Residue replacements in a nanobody designed against undecaprenyl-phosphate 4-deoxy-4-formamido-L-arabinose transferase

Target, the bacterial transferase: MYQGKKIIVVLPAYNAAATLEQTVADLPGVVDEIILVDDGSSDDTIKLAQRLGLFVFAHQRNRGYGANQKSCYRLALERGADIVVMVHPDYQYDPRLVSYFASFIADDYFDVMLGSRVRSRQETLRGGMPIYKYYANRFLTFVENLATGQNLSEWHTGMRAYSREVLSSLDFSKTSDDFIFDTQVLLQIVQRKWRIGEIPVPVRYFSEASSINWRRGLRYGVGTLFLAIFYFFGYRP

Starting nanobody (VHH): QVQLQESGGGLVQAGGSLRLSCAASGSGGPIELAGWYRQAPGKQREFVAISLDDDTDYAGSVKGRFTISRDNAKNTVYLQMNSLEPEDTAVYYCNVFIGYKSYWGQGTQVTVSA

Predicted complex (target, then binder):
């Protein structure tokens, strides 16, 4: 609870048993509820989440990155969240920062908060980001900012917070069930003129945490470019 | 405004069955998410069952005995409760999520006698 606002953290999970406990342990005390949505894990993710006392909802099969987030947001809103903070349970982002994400929304500075991994080239690469991901991120962000009139430091961060009003305004029938979901949501937020803030976040890249091979990464990048180009020419998600 | 009408509660002997119904009326569209919660005397309200899209989930204490279902044509949510135990005695609340808003029923009493 912060300023009378109910804060729910959502953990979209797939095979997260190795990092889940540390992620939950580092969550700040202002968090009222923690929801984990399991996307068909084959490891001990569900059992561990239950032992940690989380609210656990399990998909019967893997439905994809975007579908997992859609379930997270629907469940958080149904449980009365005023502010939803999305944290991946892979421990790449510092969960203690949740309080700062939530406070900027609760204090009415912004409607949406994004974590920015890219403050400087040296700082980001020292945090372990592979060099091809860094330059891909910079290129996609440049194109997205140009197409939308925004000046965001990046569009592809995995730590985000939303007000109830923002989430209620989104049309999830128009968003992908896969990785491009995050870009599609941001395009809807920009179209609806919600206020977007950014928080610098330290980045940790583990070799085990790299989940996208180069072919899937290329599909994601191309799909993102087409969305930005279509938006520039009048497509509205 | 969406309103919920719960029914099907009552008194039953241990080992018996009940079927709760929760009908949604009013404007607002289809049920996106539905759930059942319960509150025993002197206890906090606890999760029982939830239905989201094609997926369902249950509290461990009722798994295998209770089944949540929906009839979208009637905009109604059901809870089939089998093999009832005295510890299942509580007021049962329907919860539905329609148009990104949460709605709660008034509650229906379920009493399981030993």
């Amino acid at each position: 609870m912060y300023q009378g606002k109910k804060i729910i953290v959502v953990l979209p999970a797939y095979n997260a048993a190795a990092t889940l406990e540390q992620t939950v342990a580092d969550l700040p005390g202002v968090v009222d509820e923690i929801i984990l949505v399991d996307d068909g894990s084959s490891d001990d993710t569900i059992k561990l989440a239950q032992r940690l006392g989380l609210f656990v909802f399990a998909h019967q099969r893997n439905r994809g990155y975007g579908a997992n987030q859609k379930s997270c947001y629907r469940l958080a809103l149904e449980r009365g969240a005023d502010i939803v903070v999305m944290v991946h349970p892979d421990y790449q982002y510092d969960p203690r920062l949740v309080s700062y994400f939530a406070s900027f929304i609760a204090d009415d500075y912004f409607d949406v908060m994004l974590g920015s991994r890219v403050r400087s080239r040296q700082e980001t690469l020292r945090g372990g980001m592979p060099i091809y991901k860094y330059y891909a991120n910079r290129f996609l962000t440049f194109v997205e900012n140009l197409a939308t009139g925004q000046n965001l430091s990046e569009w592809h961060t995995g730590m985000r917070a939303y007000s109830r009003e923002v989430l209620s305004s989104l049309d999830f029938s128009k968003t992908s069930d896969d990785f491009i979901f995050d870009t599609q949501v941001l395009l809807q937020i920009v179209q609806r003129k919600w206020r977007i803030g950014e928080i610098p976040v330290p980045v940790r890249y583990f070799s085990e945490a790299s989940s996208i091979n180069w072919r899937r990464g290329l599909r994601y990048g191309v799909g993102t470019l087409f969305l930005a180009i279509f938006y520039f020419f009048g497509y509205r998600p | 405004q969406v309103q919920l009408q719960e029914s099907g509660g009552g008194l039953v002997q241990a080992g018996g069955s009940l079927r709760l119904s929760c009908a949604a009326s009013g404007s607002g569209g289809p049920i996106e998410l539905a759930g059942w919660y319960r509150q025993a005397p002197g206890k906090q309200r606890e999760f029982v069952a939830i239905s989201l899209d094609d997926d369902t989930d249950y509290a461990g204490s009722v798994k295998g005995r209770f089944t949540i279902s929906r009839d979208n044509a009637k905009n109604t949510v059901y809870l089939q409760m089998n093999s009832l135990e005295p510890e299942d005695t509580a007021v049962y609340y329907c919860n539905v999520f329609i148009g990104y808003k949460s709605y709660w029923g008034q509650g229906t009493q379920v009493t399981v006698s030993a």

The site on the target comprised a strand bearing Phe55 and Phe57, a loop with His59, Gln60 and Arg63, a helical stretch from Ser71 to Arg79, and a patch around Ser168 and Phe172. Numbering is sequential along each chain and follows no antibody scheme. Each variant was made from, and compared with, the best design so far, called the current lead. All structures and changes in binding came from computation, and none from measurement.

Asp55→Tyr altered a CDR2 residue that lay against target Phe57 and His59, hydrogen-bonded to the Gln60 backbone and formed a salt bridge with Arg63. The result was a large predicted loss. No reliable binding pose emerged, probably because a bulky, neutral ring could not take over the charge pairing of a short carboxylate.

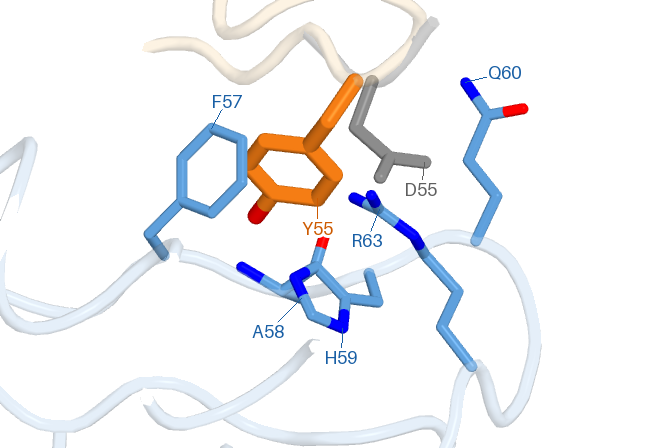
Asp55→Tyr overlaid on the earlier pose, with the old side chain gray, the new one orange, and target residues including Phe57, His59, Gln60 and Arg63 blue. Throughout, dashed lines are the polar contacts of just the one model drawn; the discussion ignores those that don't recur across predictions.

Leu52→Phe/Asp54→Lys also changed CDR2, where Leu52 packed against target Phe57, Ser71 and Leu75, and Asp54 only grazed Gln60. A large loss was predicted, and the nanobody could not be placed with confidence. Phenylalanine may have crowded the space between strand and helix, although the charge reversal at position 54 could also have been responsible.

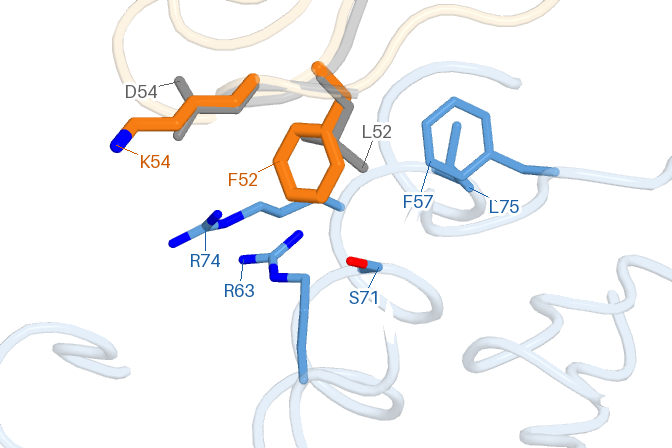
Leu52→Phe/Asp54→Lys overlaid on the earlier pose, with target Phe57, Arg63, Ser71, Arg74 and Leu75.

In CDR1, Glu32→Asp/Leu33→Phe replaced a glutamate with no steady target contact and a leucine that rested on target Leu75 and Glu78. The pair gave a large predicted loss and no dependable pose. The ring at position 33 may have been too large to sit against the helix, but its effect was not isolated.

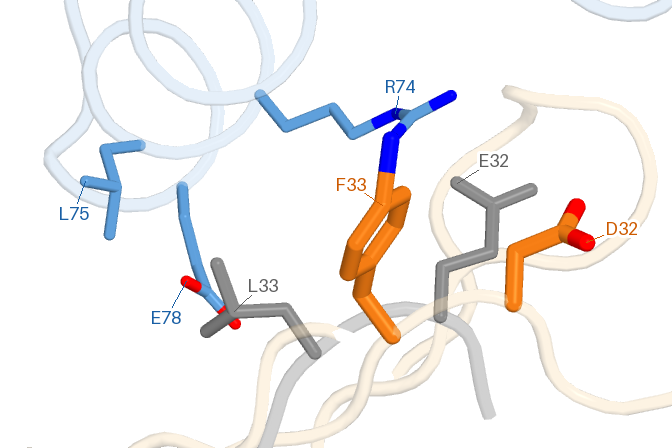
Glu32→Asp/Leu33→Phe beside target Arg74, Leu75 and Glu78.

Asp54→Ser/Phe97→Arg changed the aspartate near target Gln60 together with a CDR3 ring that covered target Leu77 and Glu78. The predicted loss was again large, leaving the binding mode uncertain. Arginine might have paired with target Glu78, but it was plausibly a poor partner for Leu77 and the nearby Arg74. A contribution from the serine could not be excluded.

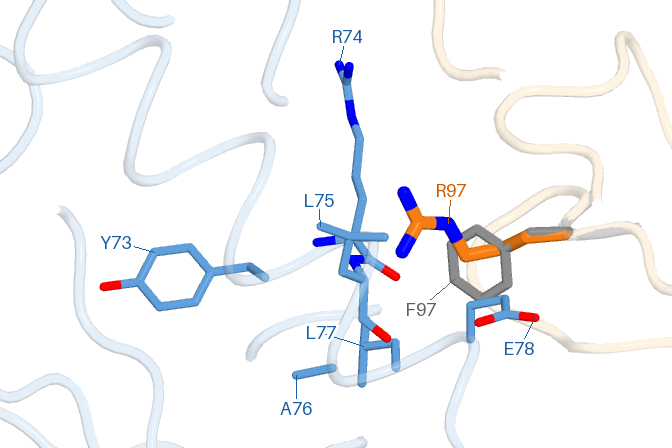
Phe97→Arg overlaid on the earlier pose, with target residues including Arg74, Leu77 and Glu78.

Tyr100→Phe/Ser102→Gly involved a CDR3 tyrosine that lay on target Ser168 and Phe172, and a serine that just reached Glu78. It brought a large predicted loss, with no trustworthy model of the complex. The tyrosine hydroxyl may have mattered, or glycine may have made the loop too flexible.

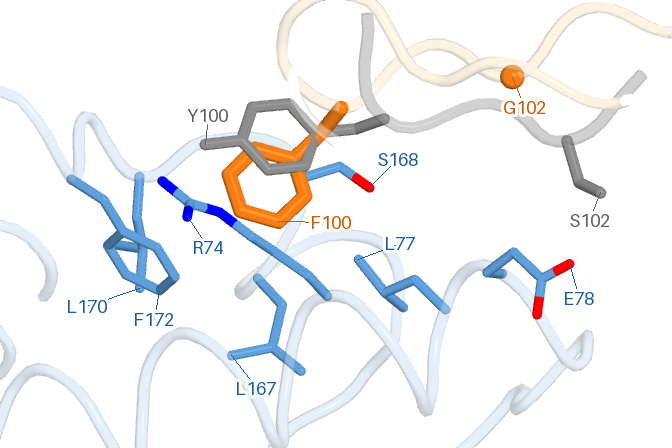
Tyr100→Phe/Ser102→Gly near target Glu78, Ser168 and Phe172.

Leu52→Tyr/Tyr100→Leu enlarged the residue facing target Phe57, Ser71 and Leu75, and shrank the one facing Ser168 and Phe172. A large predicted loss followed, and no pose was well supported. Crowding at position 52 and reduced coverage at position 100 were both plausible causes.

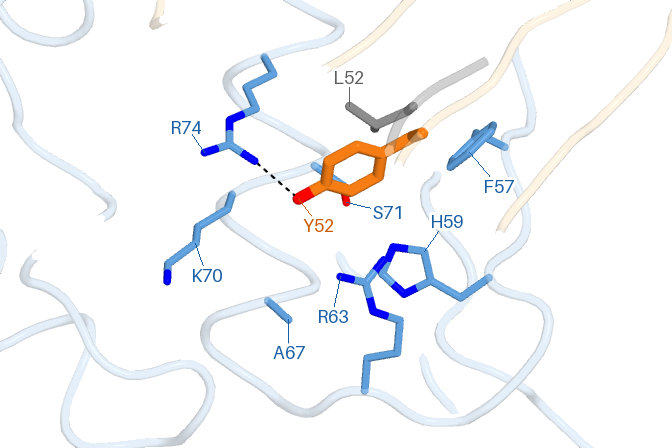
Leu52→Tyr among target residues including Phe57, Ser71 and Arg74.

In Asp53→Gln/Phe97→Trp, the original aspartate formed salt bridges with target Arg63 and Arg74, while the phenylalanine contacted Leu77 and Glu78. This variant showed a large predicted loss, so the starting design remained the current lead. New contacts could not be assigned reliably. Glutamine lacked the charge to complement the arginines, and tryptophan may have been too bulky for the helix surface; either could explain the result.

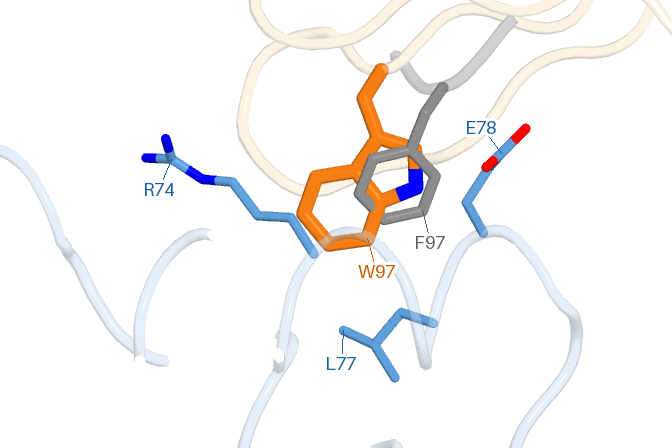
Phe97→Trp beside target Arg74, Leu77 and Glu78.

Leu33→Ile/Gly99→Ala reshaped the side chain on target Leu75 and Glu78 and added a methyl group to a CDR3 residue with no persistent target contact. The outcome was a predicted gain, and this variant became the current lead. Ile33 kept the leucine's partners and also reached target Arg74. Ala99 still made no steady contact, and binder Asn95 lost its packing on target Glu78. Isoleucine may have fitted the helix better, or alanine may have stiffened CDR3, but the two effects were not separated.

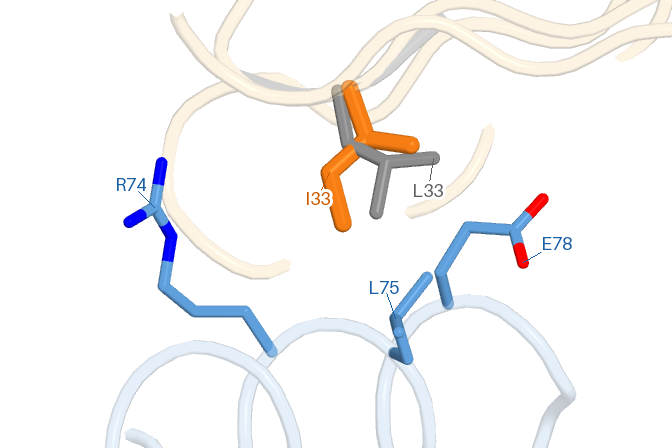
Leu33→Ile with target Arg74, Leu75 and Glu78.

Glu32→Trp placed a large ring at a position that, in the current lead, only brushed target Arg74. A loss was predicted. Trp32 packed against that arginine, and binder Thr56 gained a hydrogen bond to target Gln60. Binder Tyr100 switched its hydrogen bond from the backbone of target Leu170 to that of Ser168, while framework Phe47 lost contact with target Phe55. The ring may have shifted the nanobody, adding local contact at the expense of packing on the strand.

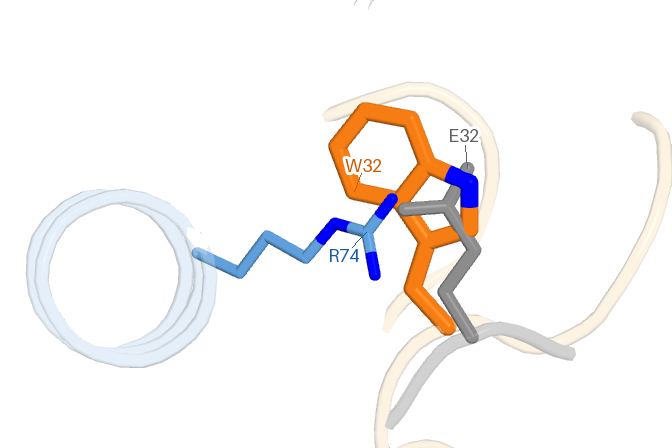
Glu32→Trp beside target Arg74.

Phe97→Glu exchanged the ring on target Leu77 and Glu78 for an acidic side chain. Alone, it caused a large predicted loss, and no convincing pose was found. Repulsion from target Glu78 and poorer hydrophobic contact with Leu77 were the likely reasons.

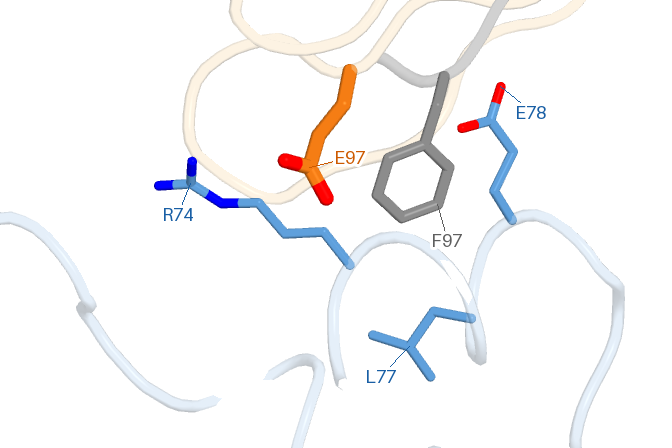
Phe97→Glu with target Arg74, Leu77 and Glu78.

Asp53→Trp/Asp55→Lys replaced the aspartates paired with target Arg63, of which Asp53 also engaged Arg74 and Asp55 contacted Phe57, His59 and the Gln60 backbone. The predicted loss was large, and the complex was poorly defined. As with the earlier variants at these positions, removing negative charge opposite the target's arginines was a likely cause, and lysine may have added repulsion.

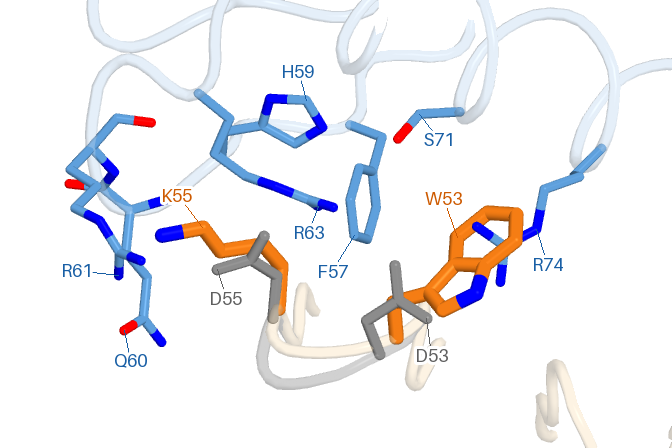
Asp53→Trp/Asp55→Lys overlaid on the earlier pose, with target residues including Phe57, Gln60, Arg63 and Arg74.

Phe97→Leu put a smaller hydrophobic residue in place of the ring against target Leu77 and Glu78. It yielded a large predicted gain and was carried into the current lead. Leu97 retained both partners and added target Arg74. Elsewhere, binder Tyr37 and Asn95 came to rest on target Glu78, and binder Ile50 on target Leu75, although Tyr100 gave up its hydrogen bond to the target Leu170 backbone. Leucine probably let the nanobody settle closer to the helix. A preference for a compact, nonpolar side chain would also fit the predicted losses of the variants carrying glutamate, arginine or tryptophan here.

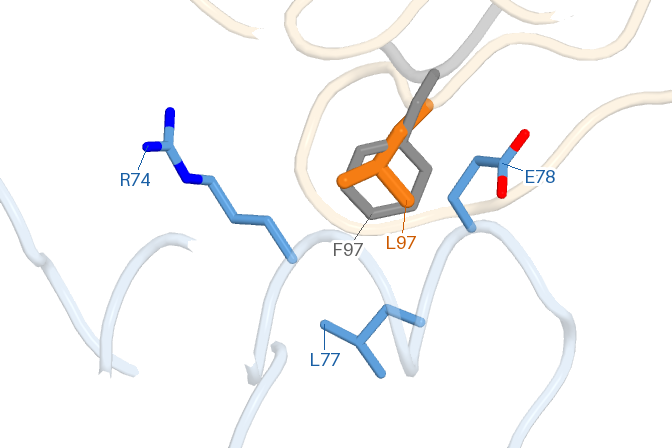
Phe97→Leu with target Arg74, Leu77 and Glu78.

Asp57→Ser/Ser102→Ala shortened two side chains. In the current lead, Asp57 lay against target Phe57, and Ser102 both contacted target Glu78 and hydrogen-bonded to its backbone. A gain was predicted, and both replacements were kept. Ser57 stayed on target Phe57 and formed a hydrogen bond to the Val56 backbone, while Ala102 preserved the packing on Glu78 without the hydrogen bond. A small hydroxyl may have suited the strand edge, which offers backbone partners, but neither replacement was tested alone.

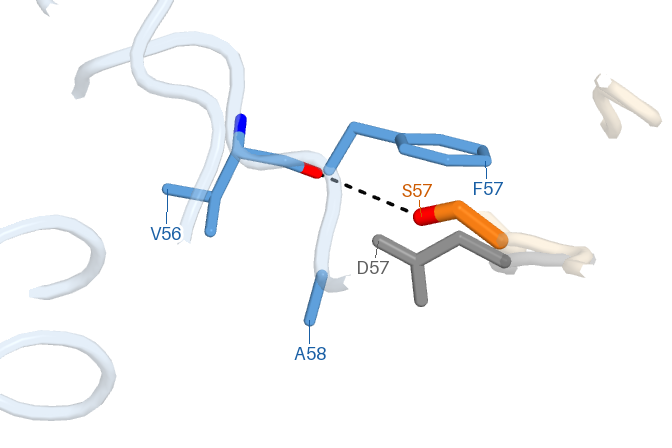
Asp57→Ser beside target Val56, Phe57 and Ala58.

Glu32→Asp, now on its own, shortened the acidic side chain that lightly touched target Arg74. Predicted binding was essentially unchanged, and the current lead was retained. Asp32 formed a salt bridge with target Arg74, while binder Tyr100 lost its packing on the same arginine, so the two effects may have cancelled. This pointed to Leu33→Phe as the likelier cause of the earlier predicted loss in CDR1, although the background sequence had since changed.

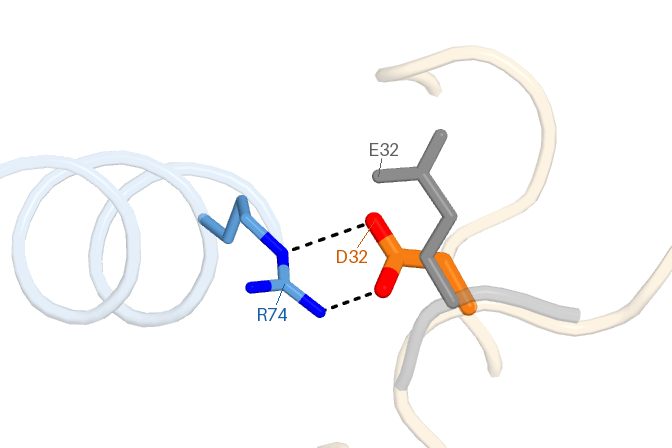
Glu32→Asp beside target Arg74.

The best design overall carried Leu33→Ile/Asp57→Ser/Phe97→Leu/Gly99→Ala/Ser102→Ala. It showed a large predicted gain over the starting nanobody, and its interface was modelled with confidence.

Final nanobody: QVQLQESGGGLVQAGGSLRLSCAASGSGGPIEIAGWYRQAPGKQREFVAISLDDDTSYAGSVKGRFTISRDNAKNTVYLQMNSLEPEDTAVYYCNVLIAYKAYWGQGTQVTVSA

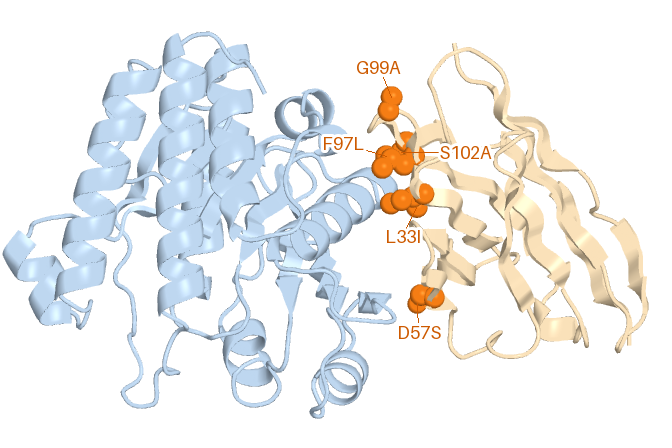
The whole final complex, with the target pale blue, the binder pale orange, and side chains that differ from the start as orange spheres.

The predictions favored a binder that covered the target helix with medium-sized aliphatic side chains. Binder Ile33, Ile50, Leu52 and Leu97 together packed on target Arg74, Leu75, Leu77 and Glu78, with Ile50 and Leu52 also reaching Phe57 on the strand. The evidence was clearest for leucine at position 97, which was tested alone. Beside this surface, the predictions favored short acidic residues at binder positions 53 and 55, facing target Arg63 and, for Asp53, Arg74.

Around these positions, the favored design kept binder Phe47 on target Phe55 and binder Tyr100 on target Ser168 and Phe172, while binder Tyr37 and Asn95 hydrogen-bonded to target Glu78. Small residues occupied positions 57, 99 and 102, though each was introduced only as part of a pair. The predictions argued directly against glutamate at 97 and tryptophan at 32. With less certainty, because the replacements came in pairs, they also argued against aromatic rings at 33 or 52, arginine or tryptophan at 97, replacing Tyr100, and removing the negative charge at 53 or 55.